# Nanobody variants against a DUF1871 family protein

## The target and its site

The target was a DUF1871 family protein from Alphaproteobacteria. Its binding site combined a partly hydrophobic loop, a helical surface rich in acidic residues, and the end of another helix.

Target sequence: MSNGRNKYQSRENRARVRRILLQDWDPIGVRDIPEASDEYDGYADKAYVMLMDERATAESIAAYLYGIASDYMGLGHSAQGKEDARRVAETLVSLRPGFETH

Starting nanobody (VHH) sequence: EVQLVESGGGVVQPGGSLRLSCAASGFTFSEGNAYWYRQAAGIERELIASILSDGITNYVDSVKGRFTISRDNSENTMYLQMNSLRAEDTGLYYCAKSQYVLGPETGFYLSRSYWGQGTLVTVSS

In silico complex, binder last:
């Protein structure tokens, strides 16, 4: 049991968020390319800040992820993109209690 | 200004070949990962091939052995050689490039994707 949150524990939590965005979100379809596994890392790191520092709601995180896919990744608007972002955002929020105990 | 322009699409009979080109300006293909996607009518865009900054290539199973991705860094152009074409290969083919940029609000480096306009491949029955 750690004696409180430390840099290595936060690193592990961030790595979990990075894996979730790669495995469960993956709007440009690169999850099966090991050398492209960092494609979403910056977005994942910001999502972690939203999750833990800003205490963002699932709705706010979903809007963020959807905005990335539609704008930064050039995929445009779609109902499927909104639903994928919502699903992934709900997964991330569900992890917050576990991140806080470590 | 970042631009990708695809060319080389057309109409071809089953079993035929086409070579697609993706010319880039505003960045270098050898820096970061580059991709080919295709989109058939009524379905979502599908990644079919990639060439990574270190030259490693990857393919989805449906095109392995038939398609070859390559790049020519001196011409800043990426290619997709498509052989043994089938009717199910019909679709709009896009090249894409990821580029890391500094996020204006956050200070994080973000992977931004750029797309060409697409080049149409029709494999006639």
């Amino acid at each position: 049991m750690s004696n409180g949150r430390n840099k290595y524990q936060s690193r592990e939590n961030r790595a979990r968020v990075r894996r979730i965005l790669l495995q469960d979100w993956d709007p440009i379809g690169v999850r099966d390319i090991p050398e492209a596994s960092d494609e979403y890392d910056g977005y994942a790191d910001k999502a972690y800040v939203m999750l833990m520092d800003e205490r963002a709601t699932a709705e706010s995180i979903a809007a963020y992820l959807y905005g990335i896919a539609s704008d930064y990744m050039g995929l445009g608007h779609s109902a499927q993109g909104k639903e994928d972002a919502r699903r992934v955002a709900e997964t991330l929020v569900s992890l917050r209690p576990g991140f806080e105990t470590h | 200004e970042v631009q990708l322009v695809e060319s080389g699409g057309g109409v071809v009979q089953p079993g035929g070949s086409l070579r697609l080109s993706c010319a880039a300006s505003g960045f270098t293909f050898s820096e970061g990962n580059a991709y080919w996607y295709r989109q058939a009518a009524g379905i979502e865009r599908e990644l079919i091939a990639s060439i990574l900054s270190d030259g490693i290539t990857n393919y989805v199973d449906s095109v392995k052995g038939r398609f070859t991705i390559s790049r020519d860094n001196s011409e800043n152009t990426m290619y997709l050689q498509m052989n043994s074409l089938r009717a199910e290969d019909t679709g709009l083919y896009y090249c894409a490039k990821s580029q890391y940029v500094l996020g204006p609000e956050t200070g994080f480096y973000l992977s931004r994707s750029y797309w060409g306009q697409g080049t149409l491949v029709t494999v006639s029955s």

All structures and changes in binding were predicted computationally, and none was measured in the laboratory. Residues were numbered sequentially along each chain, without an antibody numbering scheme.

In the starting complex, the binder's Tyr35, Tyr37 and Leu47 covered the target loop around Ile28, Val30 and Ile33, while CDR2 lay against Ile33 and Glu35. Target Glu39 accepted hydrogen bonds from CDR1 and CDR3, and CDR3 extended across the helical surface to target Tyr72 and Met73. Each design below introduced one binder mutation into the running best and was compared with it.

## The target loop and adjoining helix

Leu52Arg, in CDR2, was predicted to be damaging. Leucine had rested against target Ile33 and Glu35. Although arginine could in principle pair with that glutamate, the variant could not be placed reliably on the target, so contacts offered no explanation. The starting design was kept.

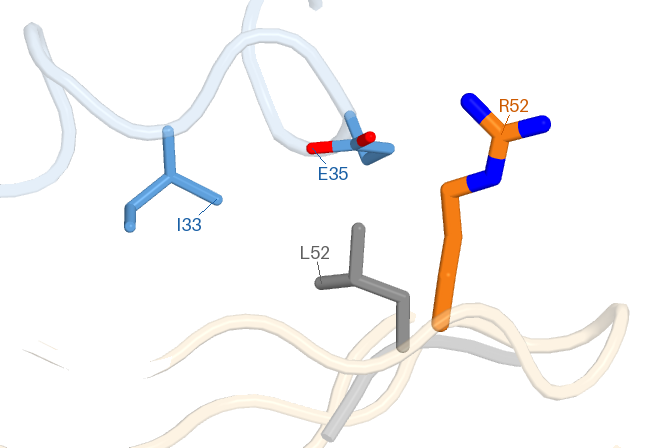
Leu52Arg beside target Ile33 and Glu35, with the old side chain in gray, the new one in orange and target residues in blue. Only one of the repeated predictions is pictured each time, with dashes for its possible hydrogen bonds; the text counts only contacts that most of the models share.

Tyr35Lys, in CDR1, was far inferior by the score and was discarded. Tyrosine had touched target Val30 and hydrogen-bonded to Glu39. No dependable binding geometry emerged with lysine, whose flexible, charged chain was perhaps unable to serve both a hydrophobic and a polar partner.

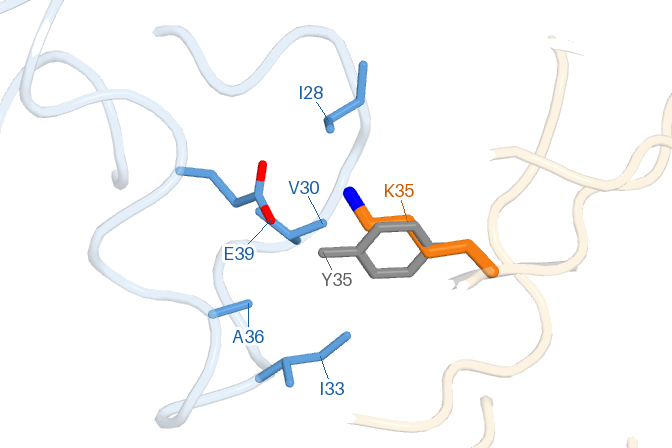
Tyr35Lys laid onto the earlier design's pose, with target Ile28, Val30, Ile33, Ala36 and Glu39.

The CDR3 mutation Thr106Asp was predicted to be tolerated, without benefit. Aspartate preserved threonine's contact with target Lys46 and added a salt bridge to it. The cost of stripping water from the charges may have offset their attraction, and threonine stayed.

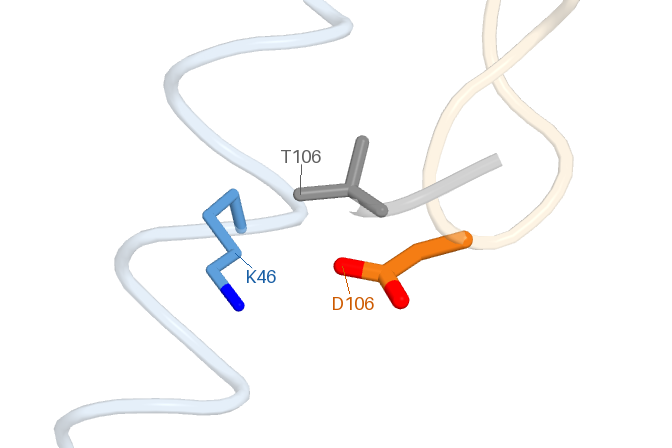
Thr106Asp next to target Lys46.

Leu52Ser was predicted to be strongly advantageous. Serine gave up leucine's contact with target Ile33 but remained against Glu35. Nearby, binder Asn33 gained a hydrogen bond to the Glu35 backbone, and binder Asn58 gained one to its side chain. Removing an aliphatic group from beside this glutamate may have let polar partners settle around it. This design became the running best.

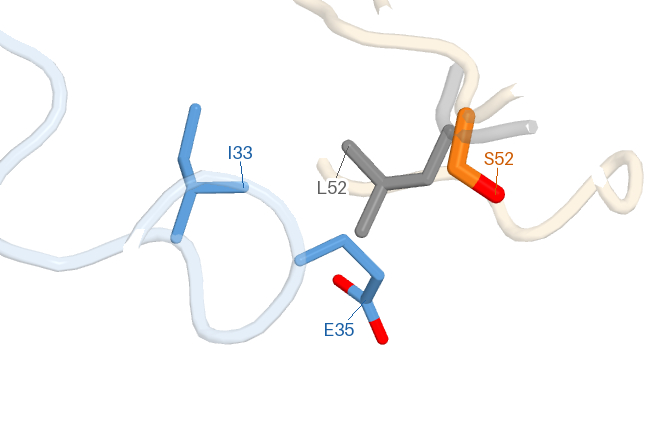
Leu52Ser with target Ile33 and Glu35.

At the same position, Ser52Lys was far inferior by the score. Serine's contact with target Glu35 gave way to a complex too uncertain to interpret. Together with the arginine result, this suggested that a long, positively charged side chain was unsuitable here despite the neighbouring acid. Serine was retained.

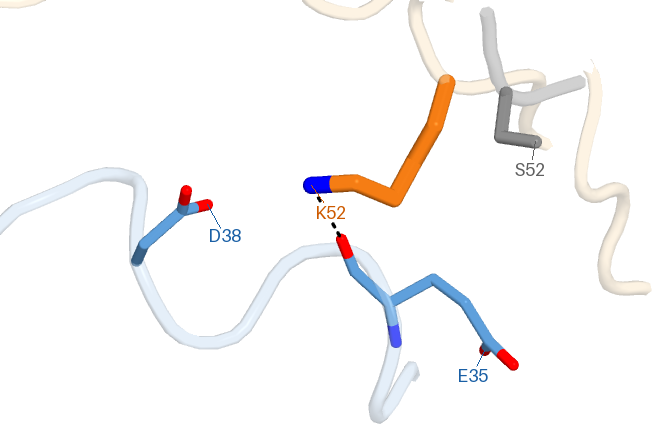
Ser52Lys near target Glu35 and Asp38.

## The Tyr72–Met73 patch and the Glu35 edge

Ser113Tyr, in CDR3, left predicted binding about the same. Both residues made a backbone-to-backbone hydrogen bond with target Tyr72 and touched Met73. Tyrosine also reached target Ile28 and hydrogen-bonded to Glu39, to which binder Asn33 gained a bond as well. However, binder Ser98 lost its bond to Glu39, Tyr100 its bond to the target Asp38 backbone, and Tyr35 a contact with target Ile33. Gains and losses apparently balanced, and the mutation was not kept.

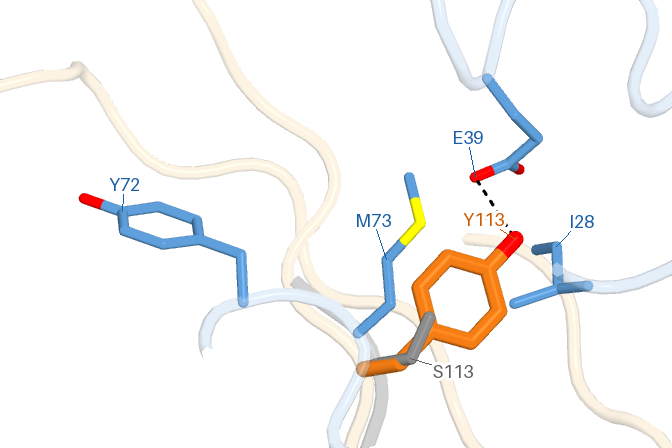
Ser113Tyr among target Ile28, Glu39, Tyr72 and Met73.

In CDR2, Ile56Tyr was predicted to be tolerated but was not adopted. Tyrosine lay against target Glu35 as isoleucine had, and its hydroxyl found no hydrogen-bonding partner on the target.

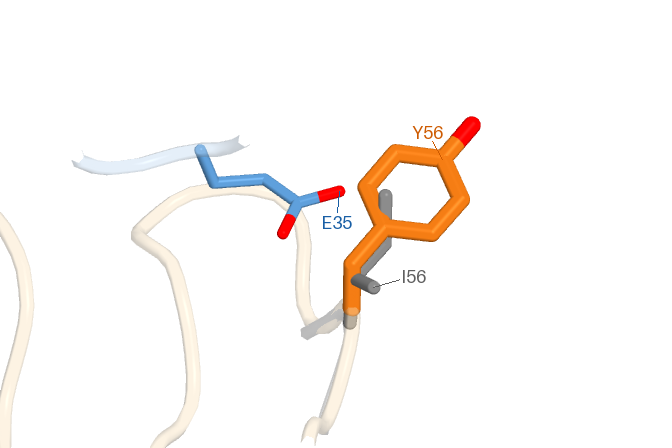
Ile56Tyr beside target Glu35.

Asn33Ile, in CDR1, was neutral by the score. A hydrogen bond to the target Glu35 backbone was exchanged for packing against Glu35 and Ala36. Elsewhere, binder Tyr100 lost its bond to the target Asp38 backbone, and binder Phe108 parted from target Lys46. The new packing may have just compensated for these losses, and asparagine remained.

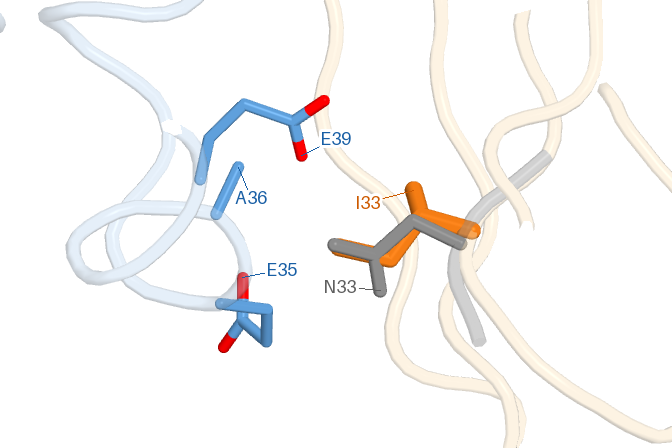
Asn33Ile with target Glu35, Ala36 and Glu39.

Ile56Phe made little predicted difference, so isoleucine stayed. Phenylalanine simply maintained the contact with target Glu35. With both aromatic replacements tolerated, this position seemed to accept varied bulky side chains without rewarding a ring.

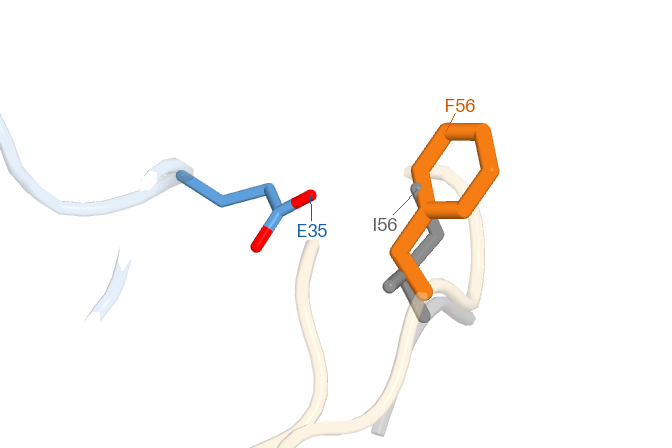
Ile56Phe beside target Glu35.

Arg112Phe, in CDR3, was predicted to be damaging and was rejected. In the running best, arginine lay against target Tyr72 and formed a salt bridge with Asp71, whereas phenylalanine kept only the Tyr72 contact. Binder Tyr35 also lost its contact with target Ile33, and binder Tyr100 its bond to the Asp38 backbone. Because those two losses had also accompanied the neutral Ser113Tyr, the missing charge was the likelier cause.

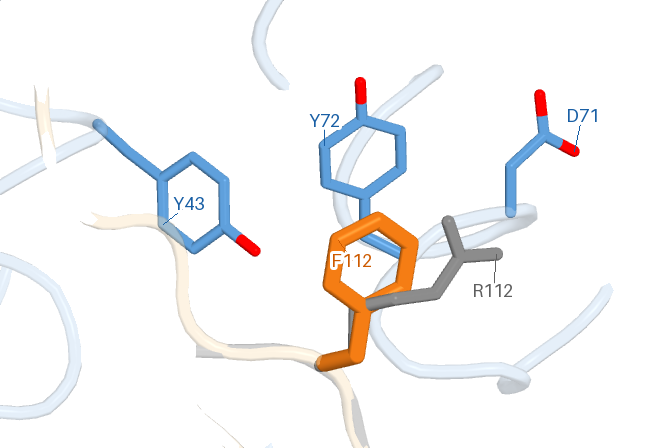
Arg112Phe with target Tyr43, Asp71 and Tyr72.

Ser113Val was superior by the score and joined Ser52 in the running best. The backbone bond with target Tyr72 and the packing against Met73 persisted, while binder Tyr35 lost its contact with target Ile33, so the contacts alone did not explain the gain. A compact, β-branched valine may have supported the extended backbone and fitted beside methionine without the rearrangements seen with tyrosine.

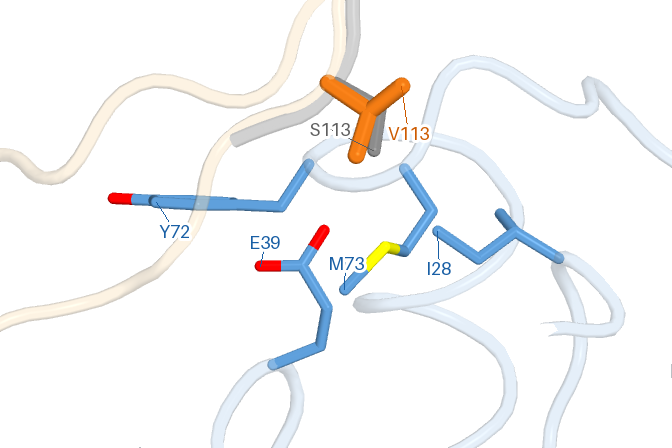
Ser113Val among target Ile28, Glu39, Tyr72 and Met73.

## The acidic stretch from Glu35 to Glu39

Ser98Thr, in CDR3, was predicted to be tolerated. Threonine preserved the hydrogen bond to target Glu39 and added packing against it. The extra methyl group brought no evident advantage, and serine was kept.

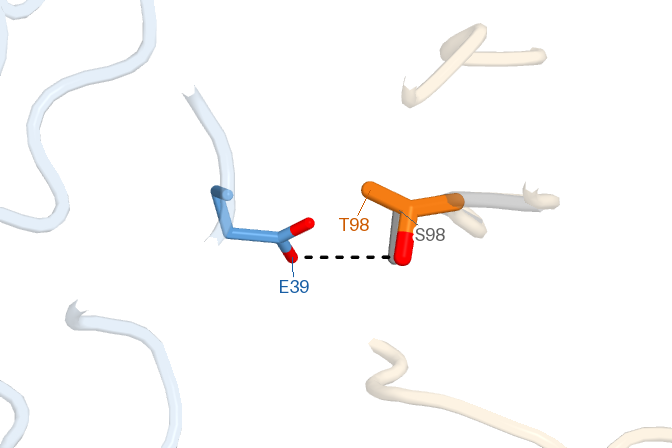
Ser98Thr next to target Glu39.

Ser52Thr was inferior by the score and was dropped. Threonine still touched target Glu35, but binder Asn33 lost its hydrogen bond to that residue's backbone. Branching close to the main chain may have disturbed the local fit.

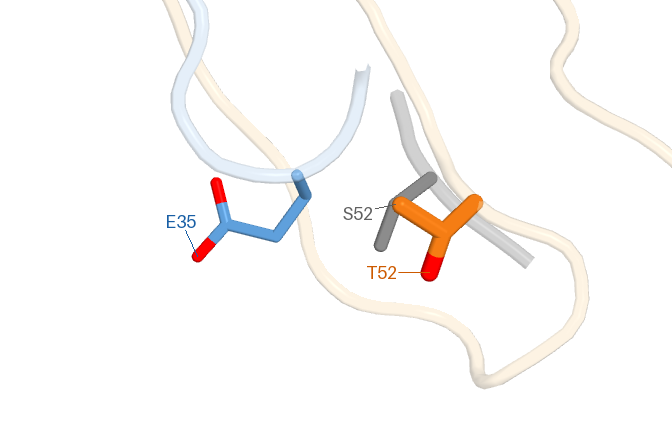
Ser52Thr beside target Glu35.

With Ser111Arg, in CDR3, predicted binding was essentially unchanged. Arginine kept the packing against target Glu39 and the main-chain bond to Tyr43, but traded serine's hydrogen bond to Glu39 for a salt bridge with Asp38. Binder Glu105 gained packing and a salt bridge with target Lys46, while binder Tyr100 lost its hydrogen bonds to Asp38. Arginine thus appeared to displace an existing partner of that aspartate, and it was not carried forward.

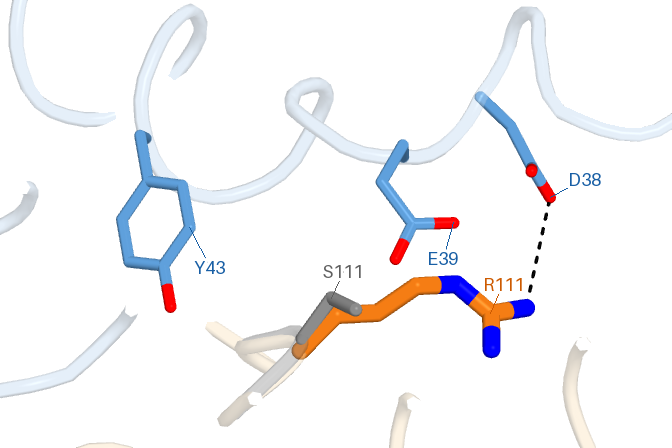
Ser111Arg with target Asp38, Glu39 and Tyr43.

Ser52His came out level with the running best by the score, leaving serine in place. Histidine likewise rested against target Glu35. Its acceptance argued against a simple size limit and suggested a preference for polar, largely uncharged side chains without β-branching.

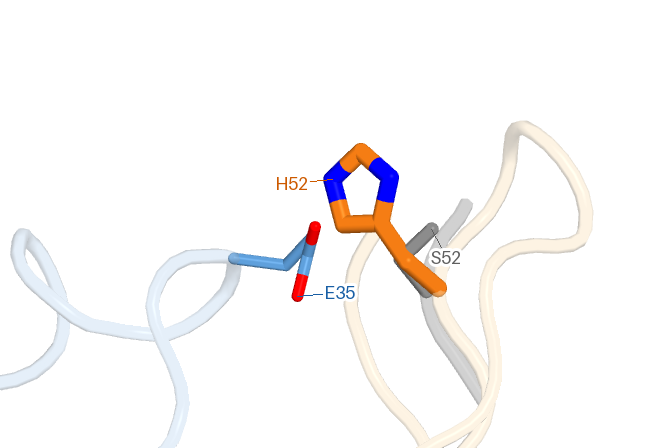
Ser52His beside target Glu35.

Tyr100Lys, in CDR3, was predicted to be advantageous and was adopted. Tyrosine's hydrogen bonds to the side chain and backbone of target Asp38 were replaced by a salt bridge, and binder Ser111 gained a hydrogen bond to the target Glu39 backbone. Lysine probably helped by complementing the acidic surface while leaving Ser111 engaged with Glu39.

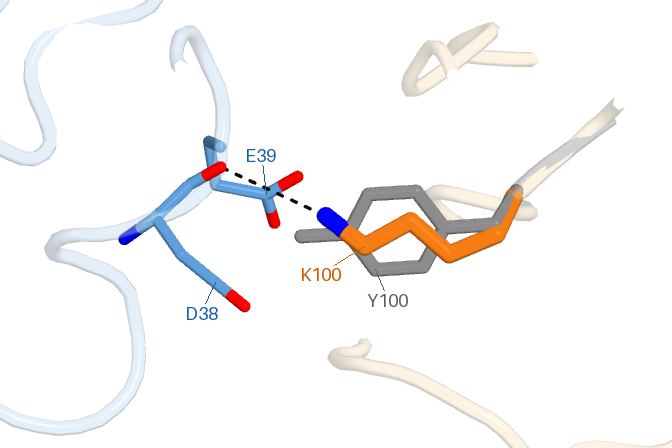
Tyr100Lys with target Asp38 and Glu39.

## The interface as a whole

The best design overall carried Leu52Ser, Tyr100Lys and Ser113Val. It was far superior to the start by the score, and its interface was modelled with confidence.

Final sequence: EVQLVESGGGVVQPGGSLRLSCAASGFTFSEGNAYWYRQAAGIERELIASISSDGITNYVDSVKGRFTISRDNSENTMYLQMNSLRAEDTGLYYCAKSQKVLGPETGFYLSRVYWGQGTLVTVSS

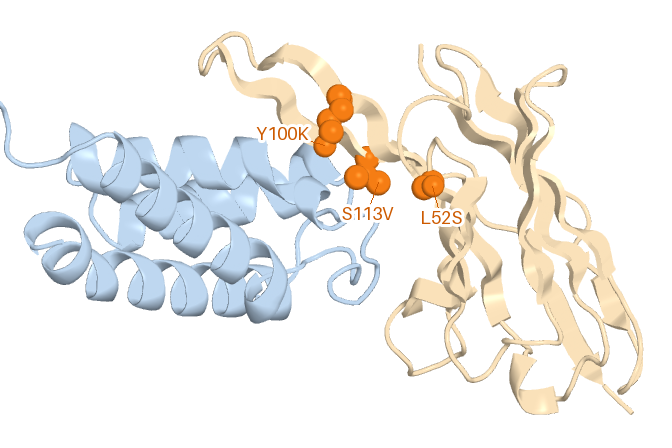
The whole final complex, with the target in pale blue, the binder in pale orange and the side chains changed by Leu52Ser, Tyr100Lys and Ser113Val as orange spheres.

The predictions favoured a binder that surrounded target Glu39 with hydrogen-bond donors, here Asn33, Tyr35, Ser98 and Ser111, and met target Asp38 with lysine at position 100. Around this polar centre, binder Tyr37 and Leu47 covered the hydrophobic loop, Phe108 and Leu110 lay on the helical surface, and Trp115 met target Met73, Gly74 and Leu75, although these binder positions were never varied. Position 52 did best with serine or histidine, position 113 with compact, hydrophobic valine, and position 112 with arginine. Positions 33, 56, 98, 106 and 111 accepted the replacements tried, with no predicted gain. The changes to avoid were leucine, threonine, arginine or lysine at 52, lysine at 35 and phenylalanine at 112. Even on this acidic site, added positive charge was predicted to help only where it formed a salt bridge and left the neighbouring hydrogen bonds intact.